Nanobody variants against a Bacillales PTS-regulatory domain protein

Target, a Bacillales protein containing a PTS-regulatory domain: MDINQLKERMDILLSSSVVSTIAADITALAFMHLQSHLKKDAIEGAEMLFTHLPTALTRIEKGEQVEAPHPALLDEVKQSPEASTAMKEIDFLQQQWKKQLPQEEIDFLLIHYTNVLQINKGGN

Starting nanobody: QLQLVESGGGLVQAGGSMRLSCAASGTGKILAIGWHRQAPGKQRELVAKIIPDGTDYDDSVKGRFTISRDNTKNTVYLQMNSLKVEDTAVYYCAALARGNLITEYWGQGTQVTVSS

Here is the predicted structure of the unmutated complex.
Amino acid sequence: MDINQLKERMDILLSSSVVSTIAADITALAFMHLQSHLKKDAIEGAEMLFTHLPTALTRIEKGEQVEAPHPALLDEVKQSPEASTAMKEIDFLQQQWKKQLPQEEIDFLLIHYTNVLQINKGGN
Amino acid sequence: QLQLVESGGGLVQAGGSMRLSCAASGTGKILAIGWHRQAPGKQRELVAKIIPDGTDYDDSVKGRFTISRDNTKNTVYLQMNSLKVEDTAVYYCAALARGNLITEYWGQGTQVTVSS
């Protein structure tokens, strides 16, 4: 996924009212932040993360809740070498969002970010 | 539509300083704006950017380069101090902006040449 593909996806989600303008803007900032860390224009396997993220932010904005991910999966993800970097990306989101993100949403984002970071390991 | 025009590039001796300017004109909400550079035979890389809650720098320029924005002039600056030969590149202003749609905008670039 490159910035043009992200833009196309955000335009569809915005025009269908699936995601809010604020959620789409923060998603675009998060994509650029991850590009900068990876030093890649195209992020492999990123489609699920960058569909989940704007949907999650829109859900949070509406006050909707989700069930937490399975504890065993979350524990395995937290053991990953990429988990600390994934938390840095989530800290960036927290700064842009300015409201406390629910822990259940943070946990799902950790799973998604860790997976994408693993796929893009050894970039260039 | 947003247009970006860089200026201020040129020749400078190693250890010197230079200031680049990027004038932004047109319409759209700027979400992020900053500087990239491309050295001969290398891929384009981020140098510095301004986001809503701060600034971000590539590790290679931290402490030497400063990005700033004058909202009254709609202009972004890159102050480059302690310049090195490896800073030689074409420097591009770039912005991520939302009008109706989110779009990436690029300037034409300005050459910076650092001589030893």
């Amino acid at each position: 996924m490159d910035i043009n593909q992200l833009k196309e996806r955000m335009d569809i989600l915005l025009s269908s009212s699936v995601v809010s303008t604020i959620a789409a803007d923060i998603t675009a900032l998060a994509f650029m932040h991850l590009q900068s860390h990876l030093k890649k224009d195209a992020i492999e396997g990123a489609e699920m993360l960058f569909t989940h993220l704007p949907t999650a932010l829109t859900r949070i904005e509406k006050g909707e809740q989700v069930e937490a991910p399975h504890p065993a999966l979350l524990d395995e993800v937290k053991q990953s070498p990429e988990a600390s970097t994934a938390m840095k990306e989530i800290d960036f989101l927290q700064q842009q969002w300015k409201k406390q993100l629910p822990q259940e949403e943070i946990d799902f984002l950790l799973i998604h970010y860790t997976n994408v970071l693993q796929i893009n390991k050894g970039g260039n | 539509q947003l247009q970006l025009v860089e200026s201020g590039g040129g020749l400078v001796q190693a250890g010197g300083s230079m200031r680049l300017s990027c004038a932004a004109s047109g319409t759209g909400k700027i979400l992020a704006i900053g500087w990239h550079r491309q050295a001969p035979g290398k891929q384009r890389e981020l140098v510095a950017k301004i986001i809503p809650d701060g600034t971000d720098y590539d590790d290679s320029v931290k402490g030497r380069f400063t990005i700033s924005r004058d909202n009254t002039k709609n202009t972004v600056y890159l102050q480059m101090n302690s310049l090195k030969v490896e800073d030689t590149a074409v420097y591009y202003c770039a912005a991520l902006a939302r009008g109706n749609l989110i779009t990436e905008y690029w300037g034409q670039g300005t050459q910076v040449t650092v001589s030893s």

The site is mostly helical. The binder's CDR1 lies against target Asp25 and Met32, its CDR2 meets target Leu29, Ser36, Phe92 and Lys98, and its CDR3 covers target Asp11, Ala24, Asp25, Ala28 and Met32. Numbering is sequential along each chain and follows no antibody scheme.

All structures and outcomes here are computed from models of the interface, not measured. Each trial edits the binder and is ranked against the current lead, initially the starting nanobody.

What do R98F, I102L and T103D do together in CDR3?

Result: Predicted affinity decreases. In the current lead, Arg98 forms a salt bridge with target Asp25, and Ile102 rests on target Ala24 and Ala28. Phenylalanine cannot keep that charge pairing, a plausible cost, but the variant has no reliable pose to confirm it.

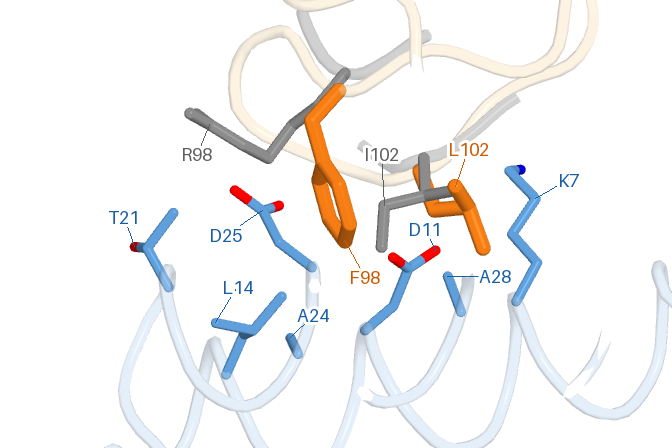
I102L and R98F near target Ala24, Asp25 and Ala28, with old side chains gray, new ones orange and target residues blue. Here and below, any dashes link polar atoms that lie close in one sampled model; only those that persist from model to model count as bonds in the text.

How does the binder fare with L31M, R98T and T103Y?

Result: It is expected to be a weaker binder. Leu31 in CDR1 and Arg98 both lean on target Asp25 beforehand. The new contacts are uncertain, though threonine also lacks the positive charge that suits this acidic spot.

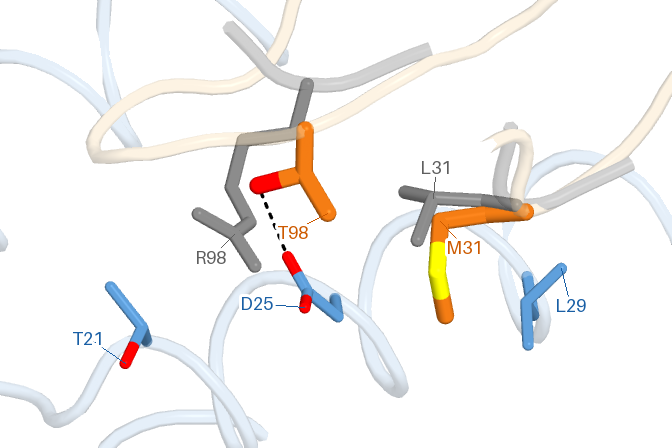
L31M and R98T beside target Thr21, Asp25 and Leu29.

What about L31Y and A32F in CDR1, with P52S in CDR2?

Result: The combination is predicted to be damaging. Binder Leu31, Ala32 and Pro52 sit against target Asp25, Met32 and Leu29, respectively. Aromatic rings may crowd this helix face, but the variant cannot be placed with confidence.

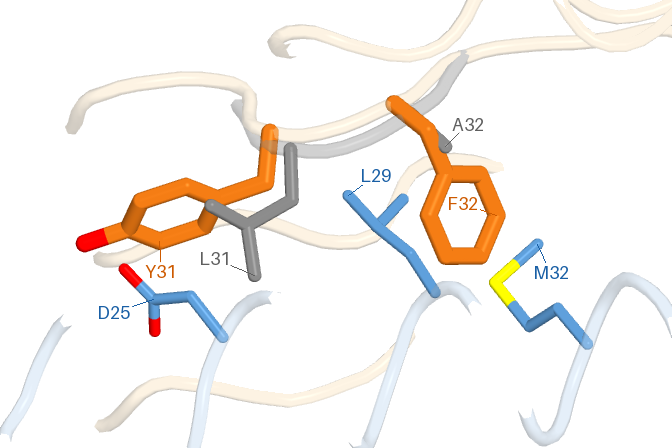
L31Y and A32F, laid onto the earlier pose, with target Asp25, Leu29 and Met32.

What does T103D do alone?

Result: Predicted affinity increases, and this variant becomes the current lead. Thr103 only grazes target Lys7, whereas the negatively charged Asp103 forms a salt bridge with it, the likely source of the gain. Elsewhere, binder Asp53 trades its salt bridge with target Lys98 for a hydrogen bond to target His33. The first trial's setback therefore seems to involve R98F, I102L or both.

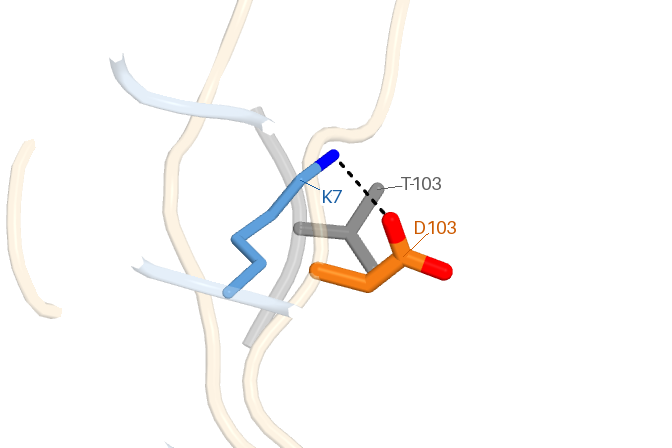
T103D next to target Lys7.

What follows from K29H, I51G and P52S?

Result: Predicted affinity decreases sharply. In the current lead, Lys29 of CDR1 pairs with target Asp25, Ile51 touches target His33, and Pro52 meets target Leu29 and Gln96. The edits remove charge and nonpolar bulk and may loosen CDR2, although no dependable pose shows which matters.

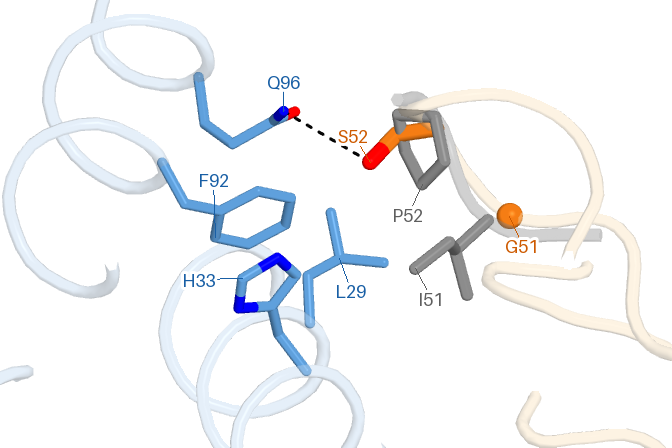
P52S and I51G among target Leu29, His33, Phe92 and Gln96.

How does D103I compare?

Result: This variant is expected to be a much weaker binder, and its placement is uncertain. Isoleucine cannot replace the salt bridge from Asp103 to target Lys7. Threonine lacks that bridge too, so the size of the drop suggests an added cost for a wholly nonpolar side chain here.

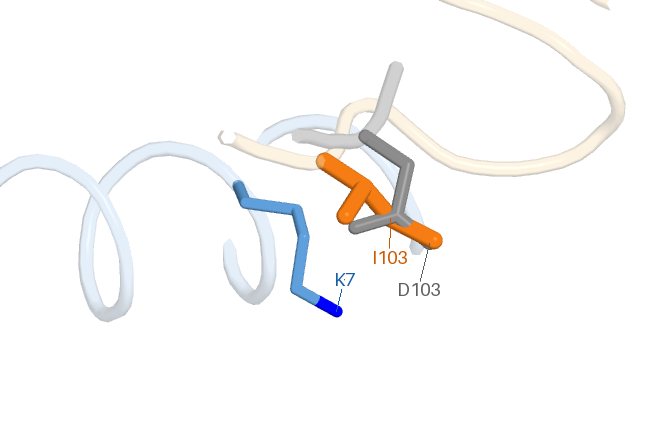
D103I next to target Lys7.

What happens with R98Y, I102L and E104K?

Result: These edits are predicted to be very damaging. Binder Arg98 and Glu104 form salt bridges with target Asp25 and Lys7, respectively, and Ile102 also touches that lysine. The new pose is unresolved, but losing one charge and reversing the other probably spoils both pairings.

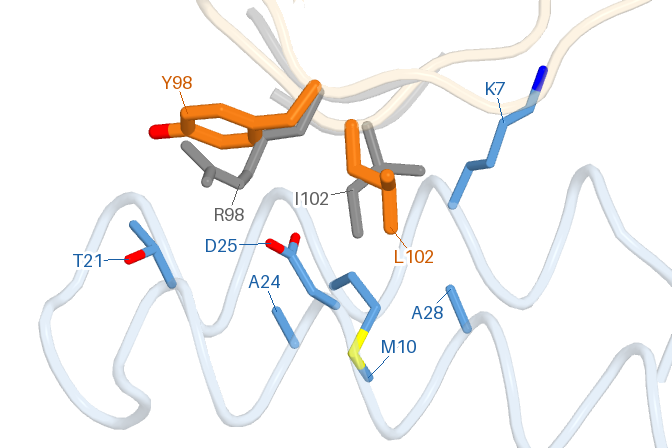
I102L and R98Y, laid onto the earlier pose, near target Lys7, Thr21, Ala24 and Asp25.

Where do K49R, D56L and D103T leave the design?

Result: They are predicted to be tolerated, with about equal affinity, and the current lead stays. In CDR2, Arg49 keeps the hydrogen bond to target Ser36 and adds packing on target Met32, while Leu56 settles on target His33. Thr103 gives up the salt bridge to target Lys7, but binder Asp58 gains one with target Lys39, so gains and losses may cancel.

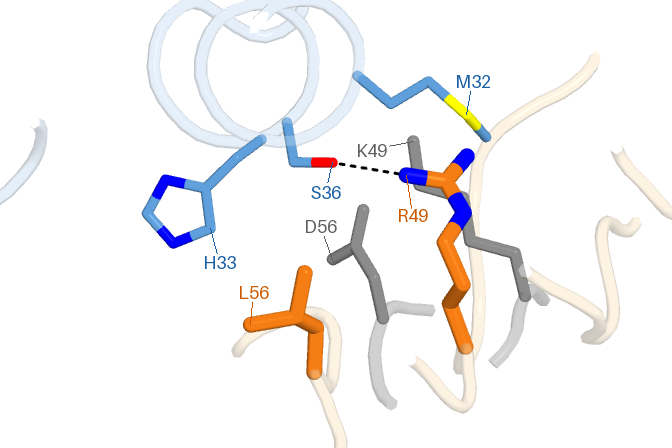
K49R and D56L beside target Met32, His33 and Ser36.

What is the effect of P52L, L96I and L101M?

Result: Predicted affinity decreases. Beforehand, Pro52 contacts target Leu29 and Gln96, Leu96 contacts target Ile3 and Met32, and Leu101 contacts target Asp11. The replacements remain nonpolar, so shape may be the issue, though there is no trustworthy pose to check.

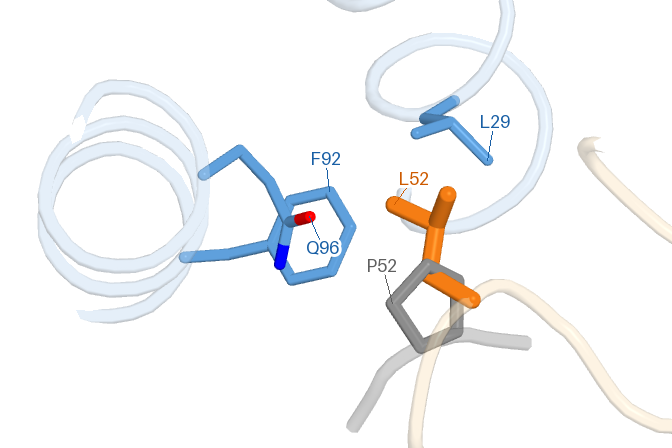
P52L, laid onto the earlier pose, with target Leu29, Phe92 and Gln96.

How do L31K, L101K and I102M perform?

Result: A much weaker binder is expected. Binder Leu31 and Leu101 lie against target Asp25 and Asp11, so lysines might seem complementary. Their charge may fail to repay the lost leucine packing, but the new contacts are unknown and I102M could share the blame.

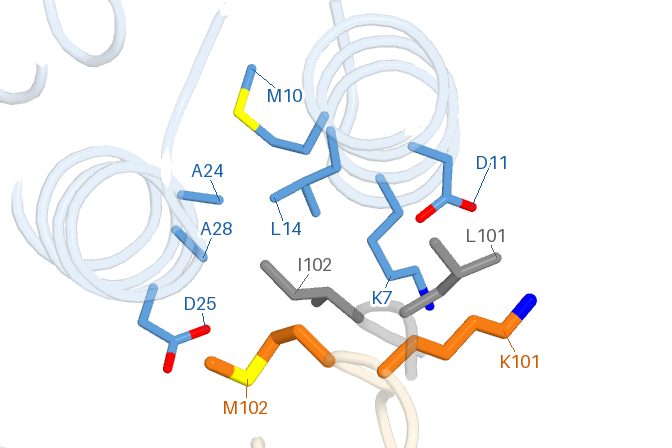
I102M and L101K near target Lys7, Asp11, Leu14 and Ala24.

What do K49V and D56E bring to CDR2?

Result: The pair is predicted to be advantageous and joins T103D in the current lead. Lys49's hydrogen bond to target Ser36 gives way to nonpolar contact between Val49 and target Met32, while Glu56 only brushes target His33 and Phe92. The pose shifts, bringing binder Ile51 onto target Phe92 and binder Asp58 into a salt bridge with target Lys39, so the benefit may be partly indirect.

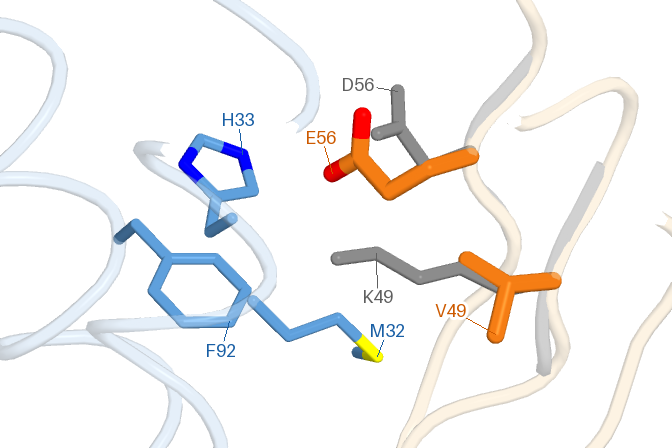
D56E and K49V near target Met32, His33 and Phe92, with the old binder laid onto the new pose.

What comes of D53E, E56S and I102L?

Result: Predicted affinity decreases greatly. Asp53 has a salt bridge with target Lys98 in the current lead, which the longer Glu53 fails to keep. Ser56 hardly reaches target Ser36. Leu102 contacts target Lys7 where Ile102 covers target Ala24 and Ala28, and binder Leu101 leaves target Asp11. Any of these changes could contribute.

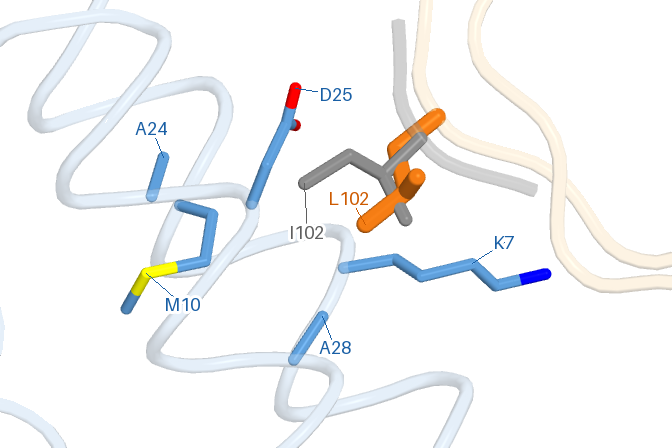
I102L among target Lys7, Ala24 and Ala28.

What does V49K do by itself?

Result: It is expected to give a weaker binder, so Val49 stays. Lys49 keeps the contact with target Met32 and adds a hydrogen bond to target Ser36, so the contacts do not explain the decline. The comparison does suggest that valine contributes to the earlier gain from K49V and D56E.

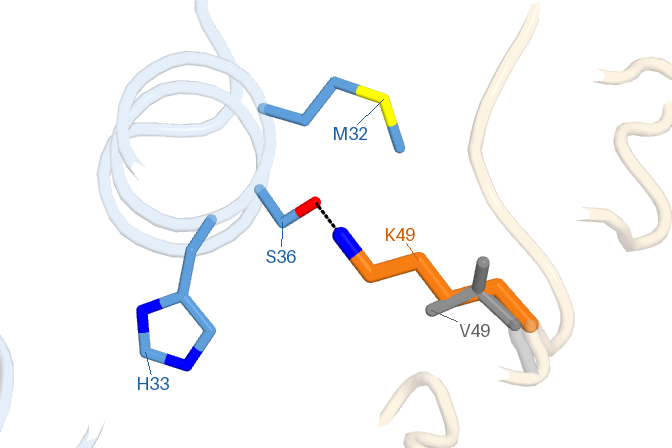
V49K beside target Met32, His33 and Ser36.

How does CDR3 respond to L101I and E104A?

Result: The edits are predicted to be severely damaging. Leu101 rests on target Asp11, and Glu104 on target Ile3. Altered branching and a shortened side chain could undo this packing, though the variant's pose is too doubtful to tell.

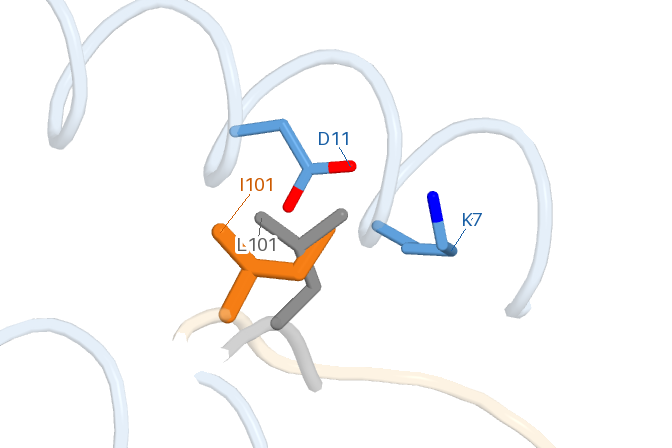
L101I near target Lys7 and Asp11.

And K29N with A32L in CDR1?

Result: Predicted affinity decreases steeply, and no reliable pose emerges. Neutral asparagine cannot reproduce Lys29's salt bridge with target Asp25, and leucine may be too large where Ala32 meets target Met32.

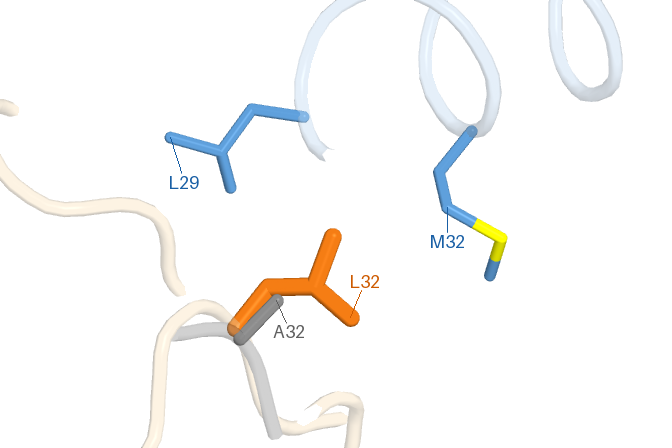
A32L beside target Leu29 and Met32.

What happens with L31I, D53Y and I102L?

Result: This variant is expected to be a stronger binder and becomes the current lead. Ile31 keeps contact with target Asp25 and also reaches target Leu29. Tyr53 replaces the salt bridge to target Lys98 with packing on target Gln96 and Lys98, plus backbone hydrogen bonds to target Gln95 and Gln96. Leu102 makes only glancing contacts where Ile102 covers target Ala24 and Ala28. The contacts point to Ile31 and Tyr53, but no edit is isolated.

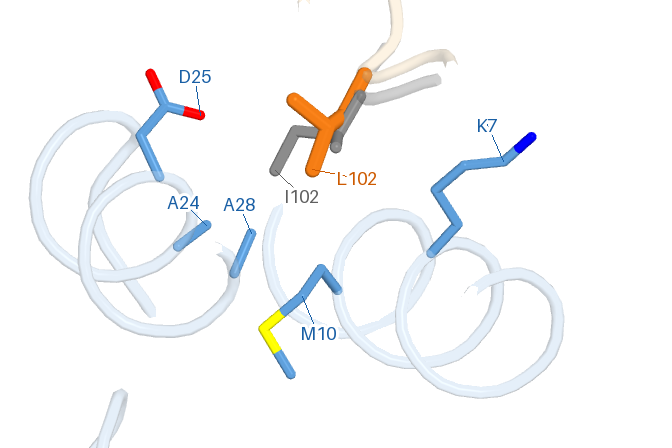
I102L with target Lys7, Ala24, Asp25 and Ala28.

The best design overall carries L31I, K49V, D53Y, D56E, I102L and T103D. It is expected to be a much stronger binder than the start, and its interface is predicted with moderate confidence.

Final nanobody: QLQLVESGGGLVQAGGSMRLSCAASGTGKIIAIGWHRQAPGKQRELVAVIIPYGTEYDDSVKGRFTISRDNTKNTVYLQMNSLKVEDTAVYYCAALARGNLLDEYWGQGTQVTVSS

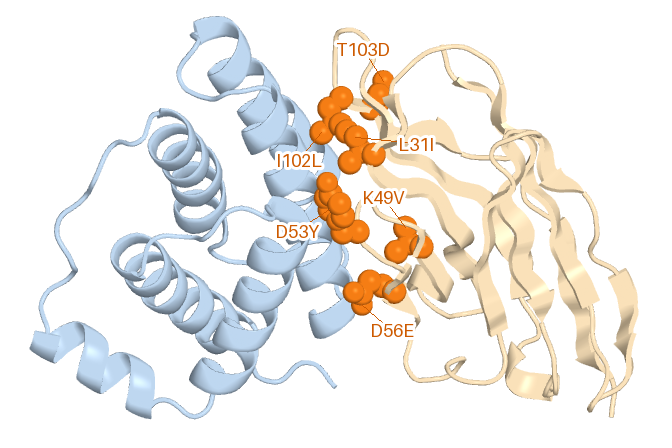
The whole final complex, with the target pale blue, the binder pale orange and side chains that differ from the start as orange spheres.

The predictions favor complementary charges around a nonpolar middle. Binder Asp103 opposite target Lys7 has the clearest support from single edits. The final model also pairs binder Arg98 with target Asp25 and binder Asp58 with target Lys39. Binder Ile31, Ile51, Pro52 and Leu96 cover the patch formed by target Leu29, Met32 and Phe92, while binder Glu56, Leu101 and Glu104 rest on target His33, Asp11 and Ile3, respectively. Valine is preferred to lysine at binder position 49, and tyrosine at 53 appears to suit the target's Gln95 to Lys98 stretch.

The predictions disfavor isoleucine at binder position 103. On the weaker evidence of combined edits, they also argue against removing the binder's charges at 29, 98 or 104, enlarging its Ala32, replacing its Pro52 or Leu101, or putting lysine at 31.